The most distinctive residue at this site on the Acetobacteraceae acyl-CoA thioesterase is an arginine, which the starting design, an 87-residue minibinder, met with backbone hydrogen bonds, a salt bridge and nonpolar contact all at once. The structures and binding effects here all came from a prediction model, so they are presumably reasonable guesses rather than measurements.

Target sequence: MSGTSSPTHPHRREKPTAPTGDVFLRTLCLASDLNSVGTMFGGWIMAQLDIAATLAGNARAKGRVMTAGVNDLRLVRPLLPGHEIQIYCHPVHVGRTSMQFQTELWARQPGDEALEYCAHAVFVMVAIDHDGKPRAVPAG

Starting design: MLDVEDLTDEEVKEIKERFKKIARETLGLDDDTELQVALINLDDGIMAEVFSKDGRVFEFKVNAYFDDDDELQFEAVIFSSDDDDDD

Backbone model:
């Protein structure tokens, strides 16, 4: 392929207009887990995404999973205490023993109907047996 | 101004590894310590939070820009909150 390449850095990614996938976690942001600027600590957010990805992985693998890796937690909008969050997951790759889930965190203030897109990360989940050893992901 | 959605996956990988390295060096951590990075949009740029499984947090303001060759550059400005109110 030849052609004038775009600028060496793409501008803003397309933002999702609605959640993709099923909701796997719904919870409330509490003031106990703040960073130095008064928004929700990224580590706490990552833990919530991990729980959601685990539940999505359990469903897809029809059994136990473990987290093998996490790519690129990005918070498009900071989260504040009092926000309701909903975490959606959908598979983006399914290998022999592993699965990759796109996780999306959507949030709203109490009383609002509309959700706003706030965060995403990709989780690598591995199906495991009861001894903790990798096992094949069932055909979908 | 750049935000987290302007970064490619490769650029995010580079940022993660750079800031993990800075955190390890600052705290004397070895290369085997598992660290994660969250990139967070702020009104005036991007913050990188570097944390471990036990929840420890190191925060850097990321100064990201394109240089004269259109290459993305990252500078860590250590979050210099040494204005403890306990002087």

That arginine is R74, and the binder's N-terminal loop ran alongside it. The binder's first strand paired with the backbone of the neighbouring target residues L73 and L75, while its second and third strands faced target N35, S36 and the patch from F41 to M46. Every swap below refers to the binder.

## Trial 1: K16R/A38G

Introduced into the starting design, K16R/A38G produced a predicted loss in binding. Binder K16 had rested against target D72, and A38 against target L73, but the variant could not be placed reliably. Arginine keeps the positive charge, whereas glycine removes a methyl group and loosens a strand. That makes A38G my suspect, though the two were not separated.

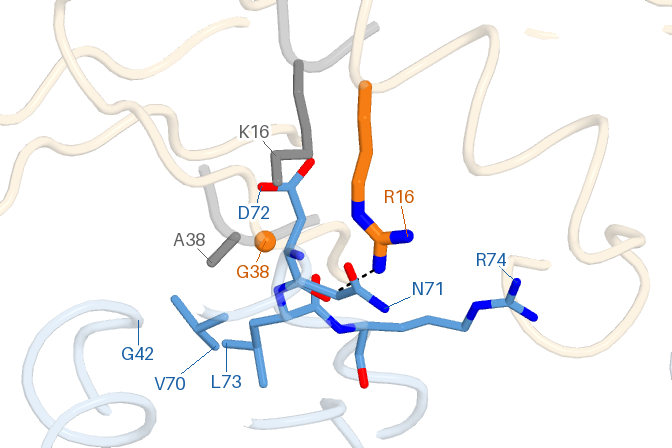
K16R/A38G near target D72, L73 and R74, with old side chains in gray, new ones in orange and target residues in blue. Here and below, any dashes link polar atoms that lie close in one sampled model; the text counts only contacts that most of the models share.

## Trial 2: N41Y/M47I

Variant N41Y/M47I behaved as a badly compromised binder in the prediction. Binder N41 had paired with the backbone of target L75, hydrogen-bonded to that of V76 and leaned against V76, while M47 only grazed target N35 and V37. No dependable complex emerged. A bulky tyrosine may not fit where the small amide helped join the two chains.

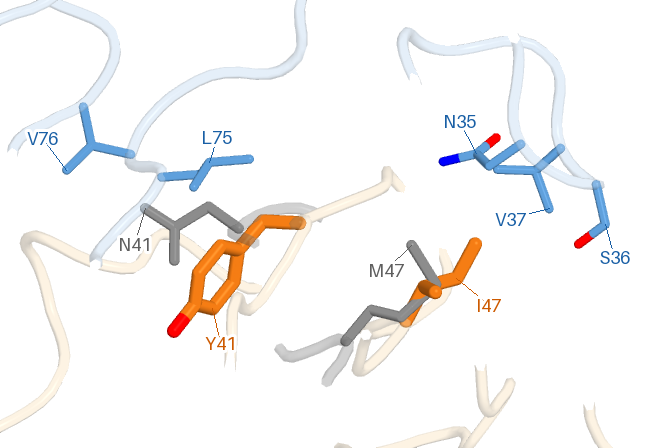
N41Y/M47I with target N35, V37, L75 and V76.

## Trial 3: L42K/D70N

I'd call L42K/D70N a predicted loser for binding the target. Binder L42 had only brushed target V37, D70 had no lasting contact, and the variant's placement was uncertain. The contacts don't explain this result.

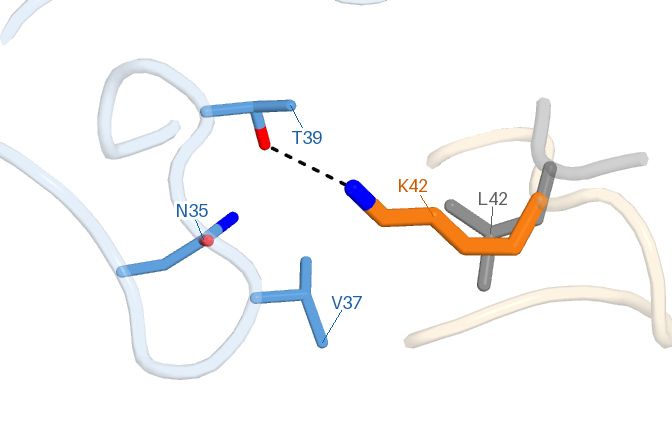
L42K beside target N35, V37 and T39.

## Trial 4: E5N/F51I

Once E5N/F51I was introduced, the modelled interaction weakened, with no trustworthy arrangement of the chains. Binder E5 had lain against target R13 and V76 and hydrogen-bonded to H120. F51 had covered target F41, G42, G43 and M46, where the glycines leave backbone accessible to a flat ring. Asparagine has less reach than glutamate and isoleucine has no flat face, so either swap could have been costly.

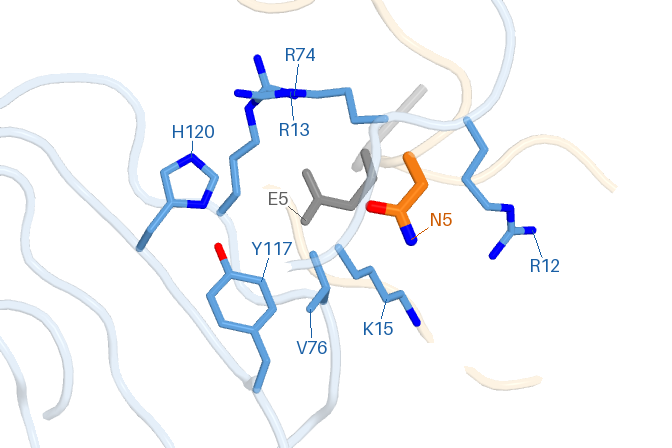
E5N among target R13, V76 and H120.

## Trial 5: E59R/F79H

Introduced into the running best, still the starting design, E59R/F79H lowered predicted binding. Binder E59 had hydrogen-bonded to both the side chain and backbone of target S36, and F79 had sat against target S36 and V37. The new complex was too uncertain to read. Arginine cannot replace a carboxylate as a hydrogen-bond acceptor, and histidine offers a smaller, more polar ring.

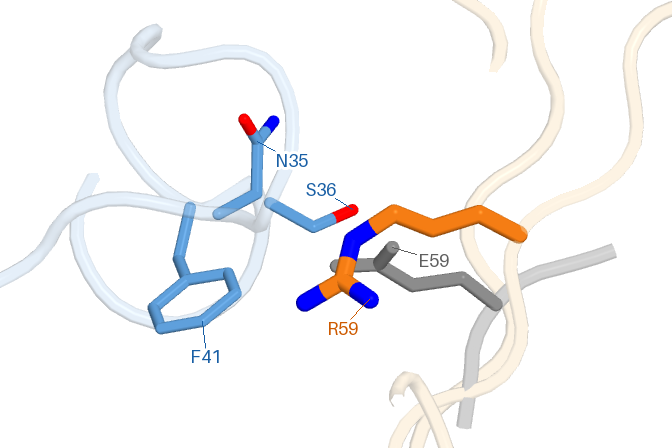
E59R next to target N35, S36 and F41.

## Trial 6: L7Q/F79S

Variant L7Q/F79S was predicted to be a poorer binder and had no well-defined position on the target. Binder L7 had bonded to target R74 through its backbone, which glutamine could also do in principle. The cost may instead have come from losing a nonpolar side chain that steadied the loop, or from removing the F79 ring beside target S36 and V37.

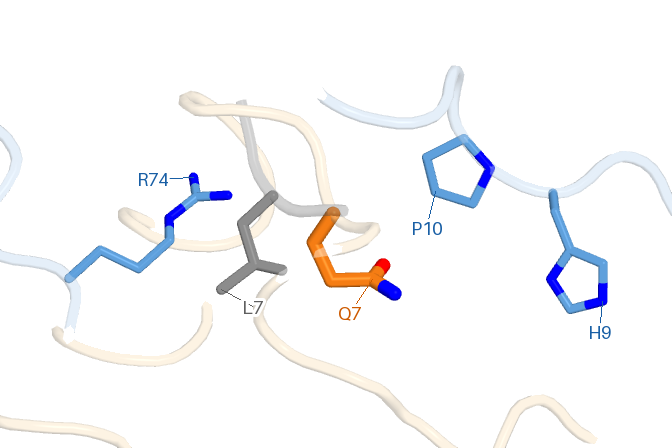
L7Q near target H9, P10 and R74.

## Trial 7: E59R/F79Y

I'd put E59R/F79Y down as a loser for predicted binding. Again no reliable complex formed. Tyrosine preserves the ring that met target S36 and V37, which points some suspicion at E59R and the hydrogen bonds it put at risk. Still, the extra hydroxyl at position 79 could not be cleared.

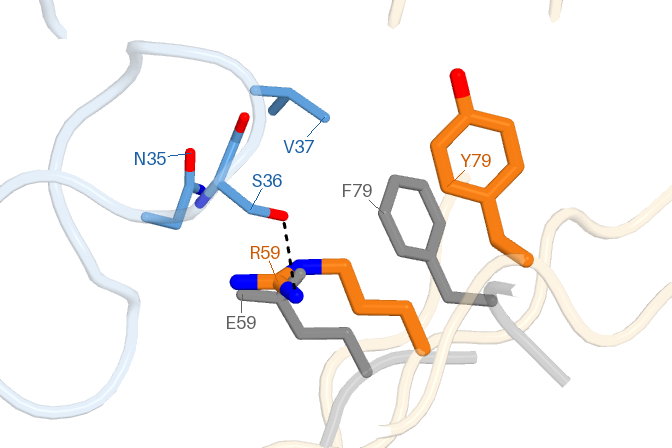
E59R/F79Y with target N35, S36 and V37.

## Trial 8: D3I/L72P

With D3I/L72P in place, the computed interaction weakened. Neither binder residue had held a steady target contact, and the variant could not be positioned with confidence. Proline may have disrupted the binder's fourth strand, since it lacks a backbone NH. D3I also removed a negative charge near target R12.

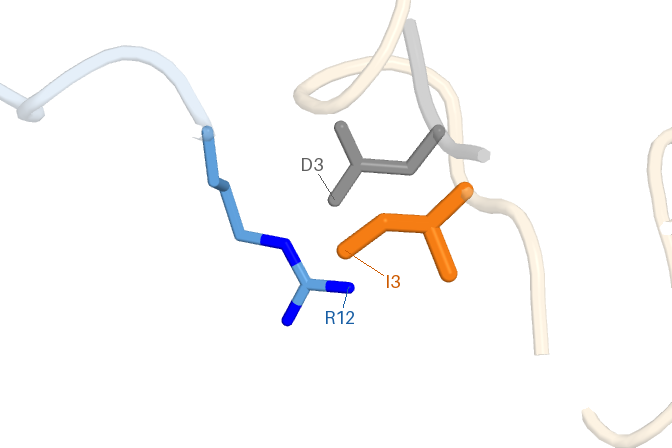
D3I near target R12.

## Trial 9: L7I

Introduced into the running best, L7I produced a predicted gain in binding and was carried forward. Isoleucine kept the backbone hydrogen bond to target R74. Elsewhere, binder V37 came up against target D72 and formed a backbone hydrogen bond to it. As a lone swap, L7I earned the credit. Its branched, still nonpolar side chain perhaps settled the loop and shifted how the binder sat.

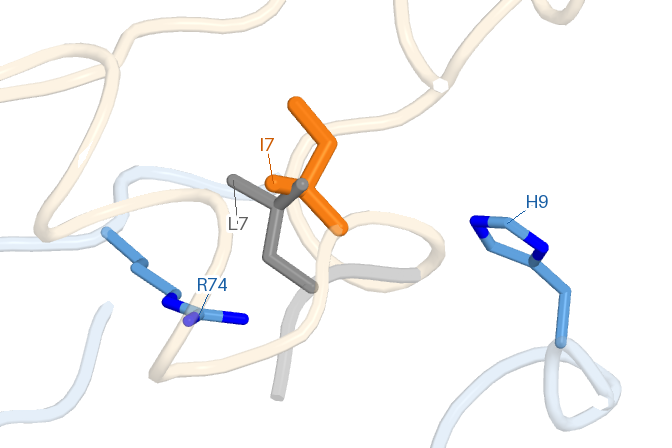
L7I beside target H9 and R74.

## Trial 10: K16N/T33I

Variant K16N/T33I behaved as an improved binder in the model and became the running best. Binder K16 had by then formed a salt bridge with target D72, yet N16 made no steady contact, and neither did position 33 before or after. Binder V37 also lost its contacts with target D72 and L73, and binder D9 ended up near the like charge of D72.

In exchange, binder E5 gained a backbone-to-backbone hydrogen bond with target R13, and binder Q36 reached target M46. The salt bridge was evidently dispensable here, but I can't assign the gain to either swap.

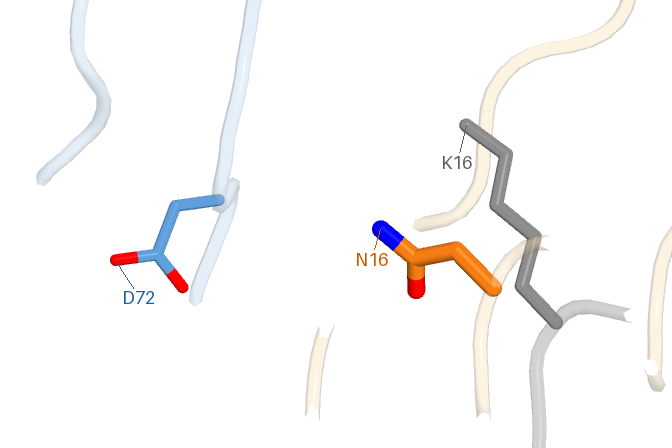
K16N opposite target D72.

## Trial 11: V4G/E49Y

I'd call V4G/E49Y a heavy loser for predicted binding. Binder V4 had touched target R74 and bonded to it through the backbone. E49 had hydrogen-bonded to target N35 and the G42 backbone while lying against F41. The variant had no dependable placement. Glycine probably slackened the loop, and tyrosine may have been too large for the polar niche that glutamate occupied.

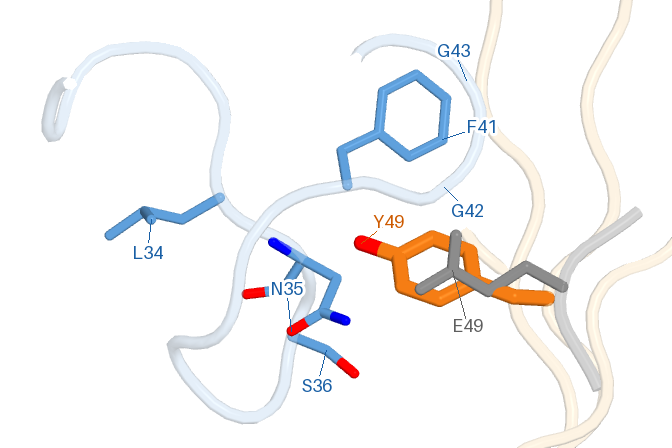
E49Y, with the variant laid onto the earlier design's pose, near target N35, F41 and G42.

## Trial 12: E59I

Once E59I was introduced, the predicted interaction weakened. Glutamate had contacted target N35 and hydrogen-bonded to S36, whereas isoleucine only skimmed both. This single swap suggests that the position needs a side chain that can reach S36 and accept a hydrogen bond, which also fits both E59R variants.

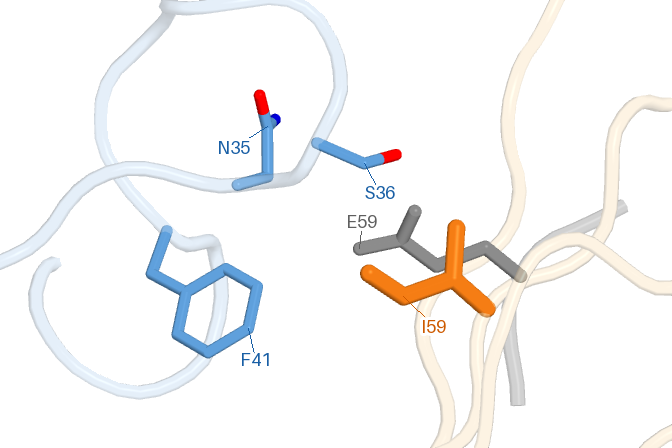
E59I facing target N35, S36 and F41.

## Trial 13: L39W/E49K

Introduced into the running best, L39W/E49K produced a large predicted loss in binding and left the complex unresolved. Binder L39 had paired with the backbones of target L73 and L75, an alignment that a bulky indole could disturb. Lysine at 49 put a hydrogen-bond donor where an acceptor had met target N35 and G42. Either change could account for the drop.

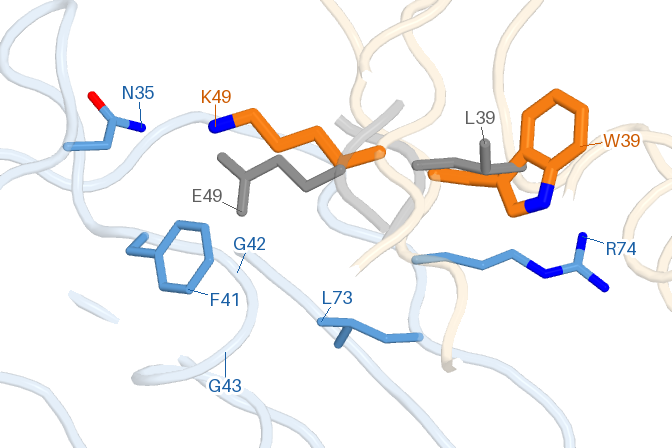
L39W/E49K with target N35, F41, G42, L73 and R74.

## Trial 14: E5H/E49M

Variant E5H/E49M came out as a severely compromised binder in the model, with no credible placement. Binder E5 had contacted target R13, V76 and H120, and histidine gave up its negative charge beside that arginine. Methionine roughly matches glutamate's length but cannot reproduce its hydrogen bonds to target N35 and G42. Every replacement of E49 had now accompanied a large predicted loss, though always alongside another swap.

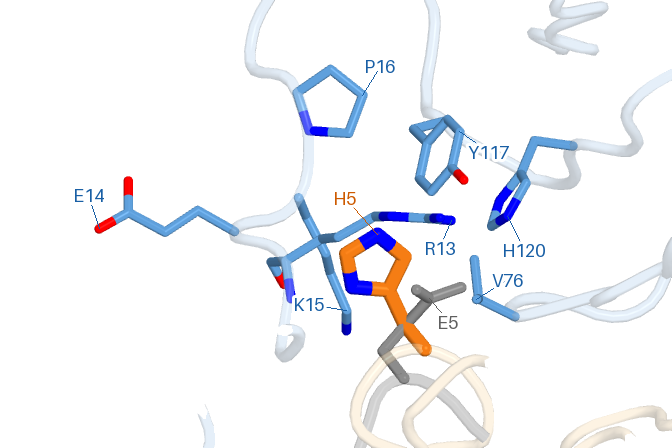
E5H among target R13, V76 and H120.

## Trial 15: D9E/Q36E

I'd call D9E/Q36E a loser in terms of predicted binding. Binder D9 had formed salt bridges with both target R13 and R74. E9 kept only the one to R13 and stayed close to the negative D72, while binder position 36 still touched target M46. The shorter acid seems better spaced to serve both arginines, although the new charge at 36 may also have mattered.

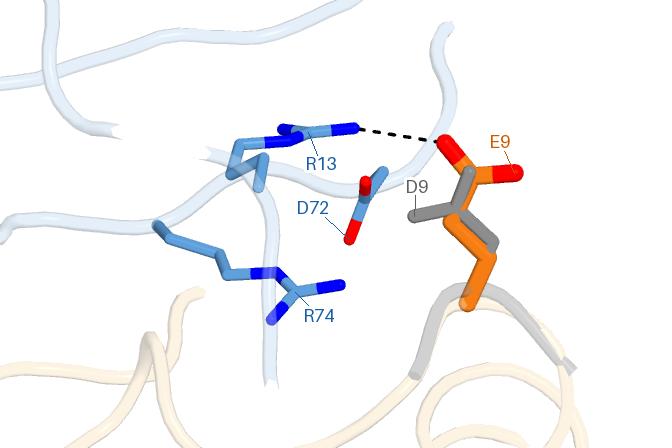
D9E with target R13, D72 and R74.

## Trial 16: T8S/F51W

With T8S/F51W introduced, the modelled interaction strengthened, and both swaps were kept. Binder T8 had rested against target H11, whereas S8 just grazed R74. W51 covered the same target residues as phenylalanine had (F41, G42, G43 and M46), and binder E49 added close contact with target N35. A broader ring plausibly suits this glycine-rich surface, consistent with the decline of the F51I variant, but neither swap at 51 was tested alone.

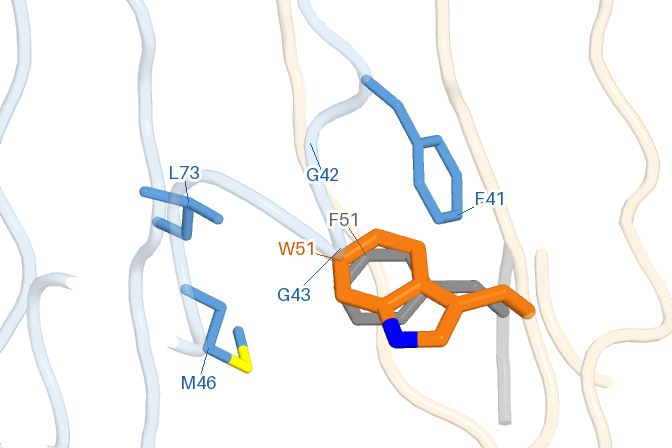
F51W against target F41, G42, G43 and M46.

## Trial 17: T26E/K61T

Introduced into the running best, T26E/K61T produced a gain in computed binding and was carried forward. Neither position held a steady target contact before or after, so the contacts offer no explanation. Both swaps made the binder more negative, which might suit a site with several arginines, or they may have helped its own fold.

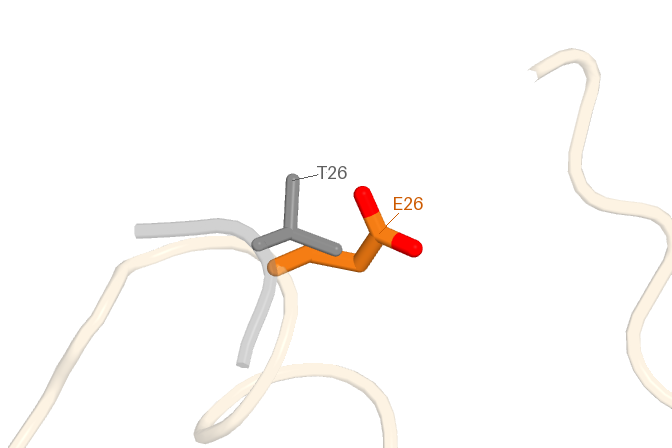
T26E, with no target residue close enough to be drawn.

## Trial 18: V12S/L39M

Variant V12S/L39M behaved as a weaker binder in the prediction. Binder position 12 moved its contact from target D72 to R74, and M39 kept the backbone pairing with target L73 and L75 while also touching R74. Binder N16 gained a hydrogen bond to D72, and binder D9 moved clear of that like charge. Binder V4 picked up target V76, and E5 picked up target K15 but lost H120 altogether. The N-terminal loop appears to have shifted, and the new contacts may not have repaid that loss.

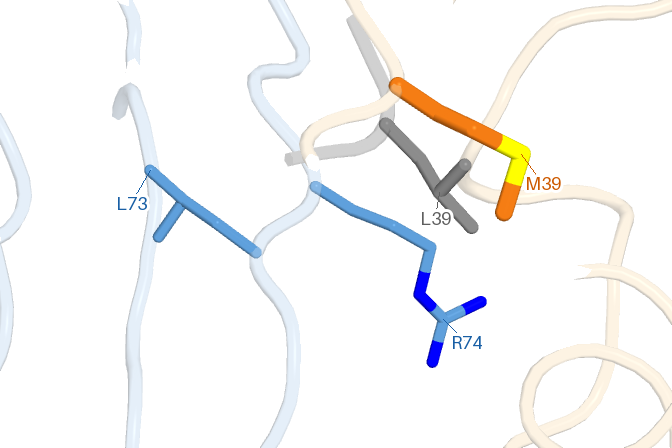
L39M beside target L73 and R74.

## The best design and what the target wants

The best design overall came from trial 17. It carried L7I/T8S/K16N/T26E/T33I/F51W/K61T and was predicted to bind far better than the start, with a confidently modelled interface.

Final sequence: MLDVEDISDEEVKEINERFKKIAREELGLDDDIELQVALINLDDGIMAEVWSKDGRVFEFTVNAYFDDDDELQFEAVIFSSDDDDDD

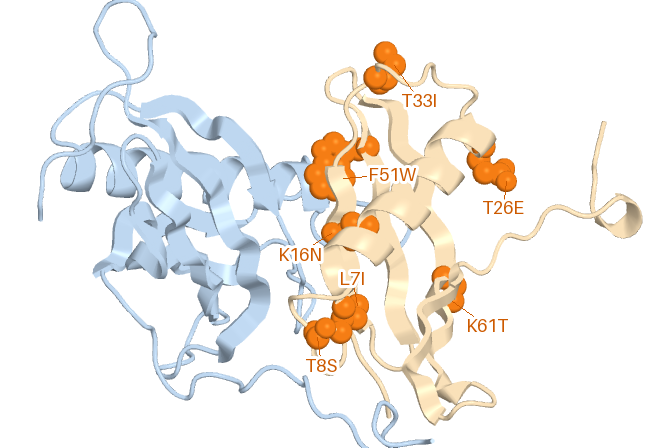
The whole final complex, with the target in pale blue, the binder in pale orange and side chains that differ from the start as orange spheres.

The predictions favor a binder strand that pairs with target L73 and L75 through positions 39 and 41, with alanine at 38, leucine at 39 and asparagine at 41. They also favor an acidic N-terminal loop. In the final model, binder D3 and D6 formed salt bridges with target R12, D9 bridged R13 and R74, and E5 reached H120. Nonpolar V4 and I7 supplied backbone hydrogen bonds to R74.

On the binder's second and third strands, the predictions favor a broad aromatic at 51 over target F41, G42, G43 and M46, glutamate at 49 for target N35 and G42, and glutamate at 59 for target S36. Phenylalanine at 79 is worth keeping too, as every variant that replaced it fared worse.

They argue against nonpolar or positive replacements for those two glutamates, bulky rings at 39 or 41, glycine at 4 or 38, and a longer acid at 9. Only L7I and E59I were tested alone, so the advice is firmest at positions 7 and 59 and rests elsewhere on paired swaps and modelled contacts.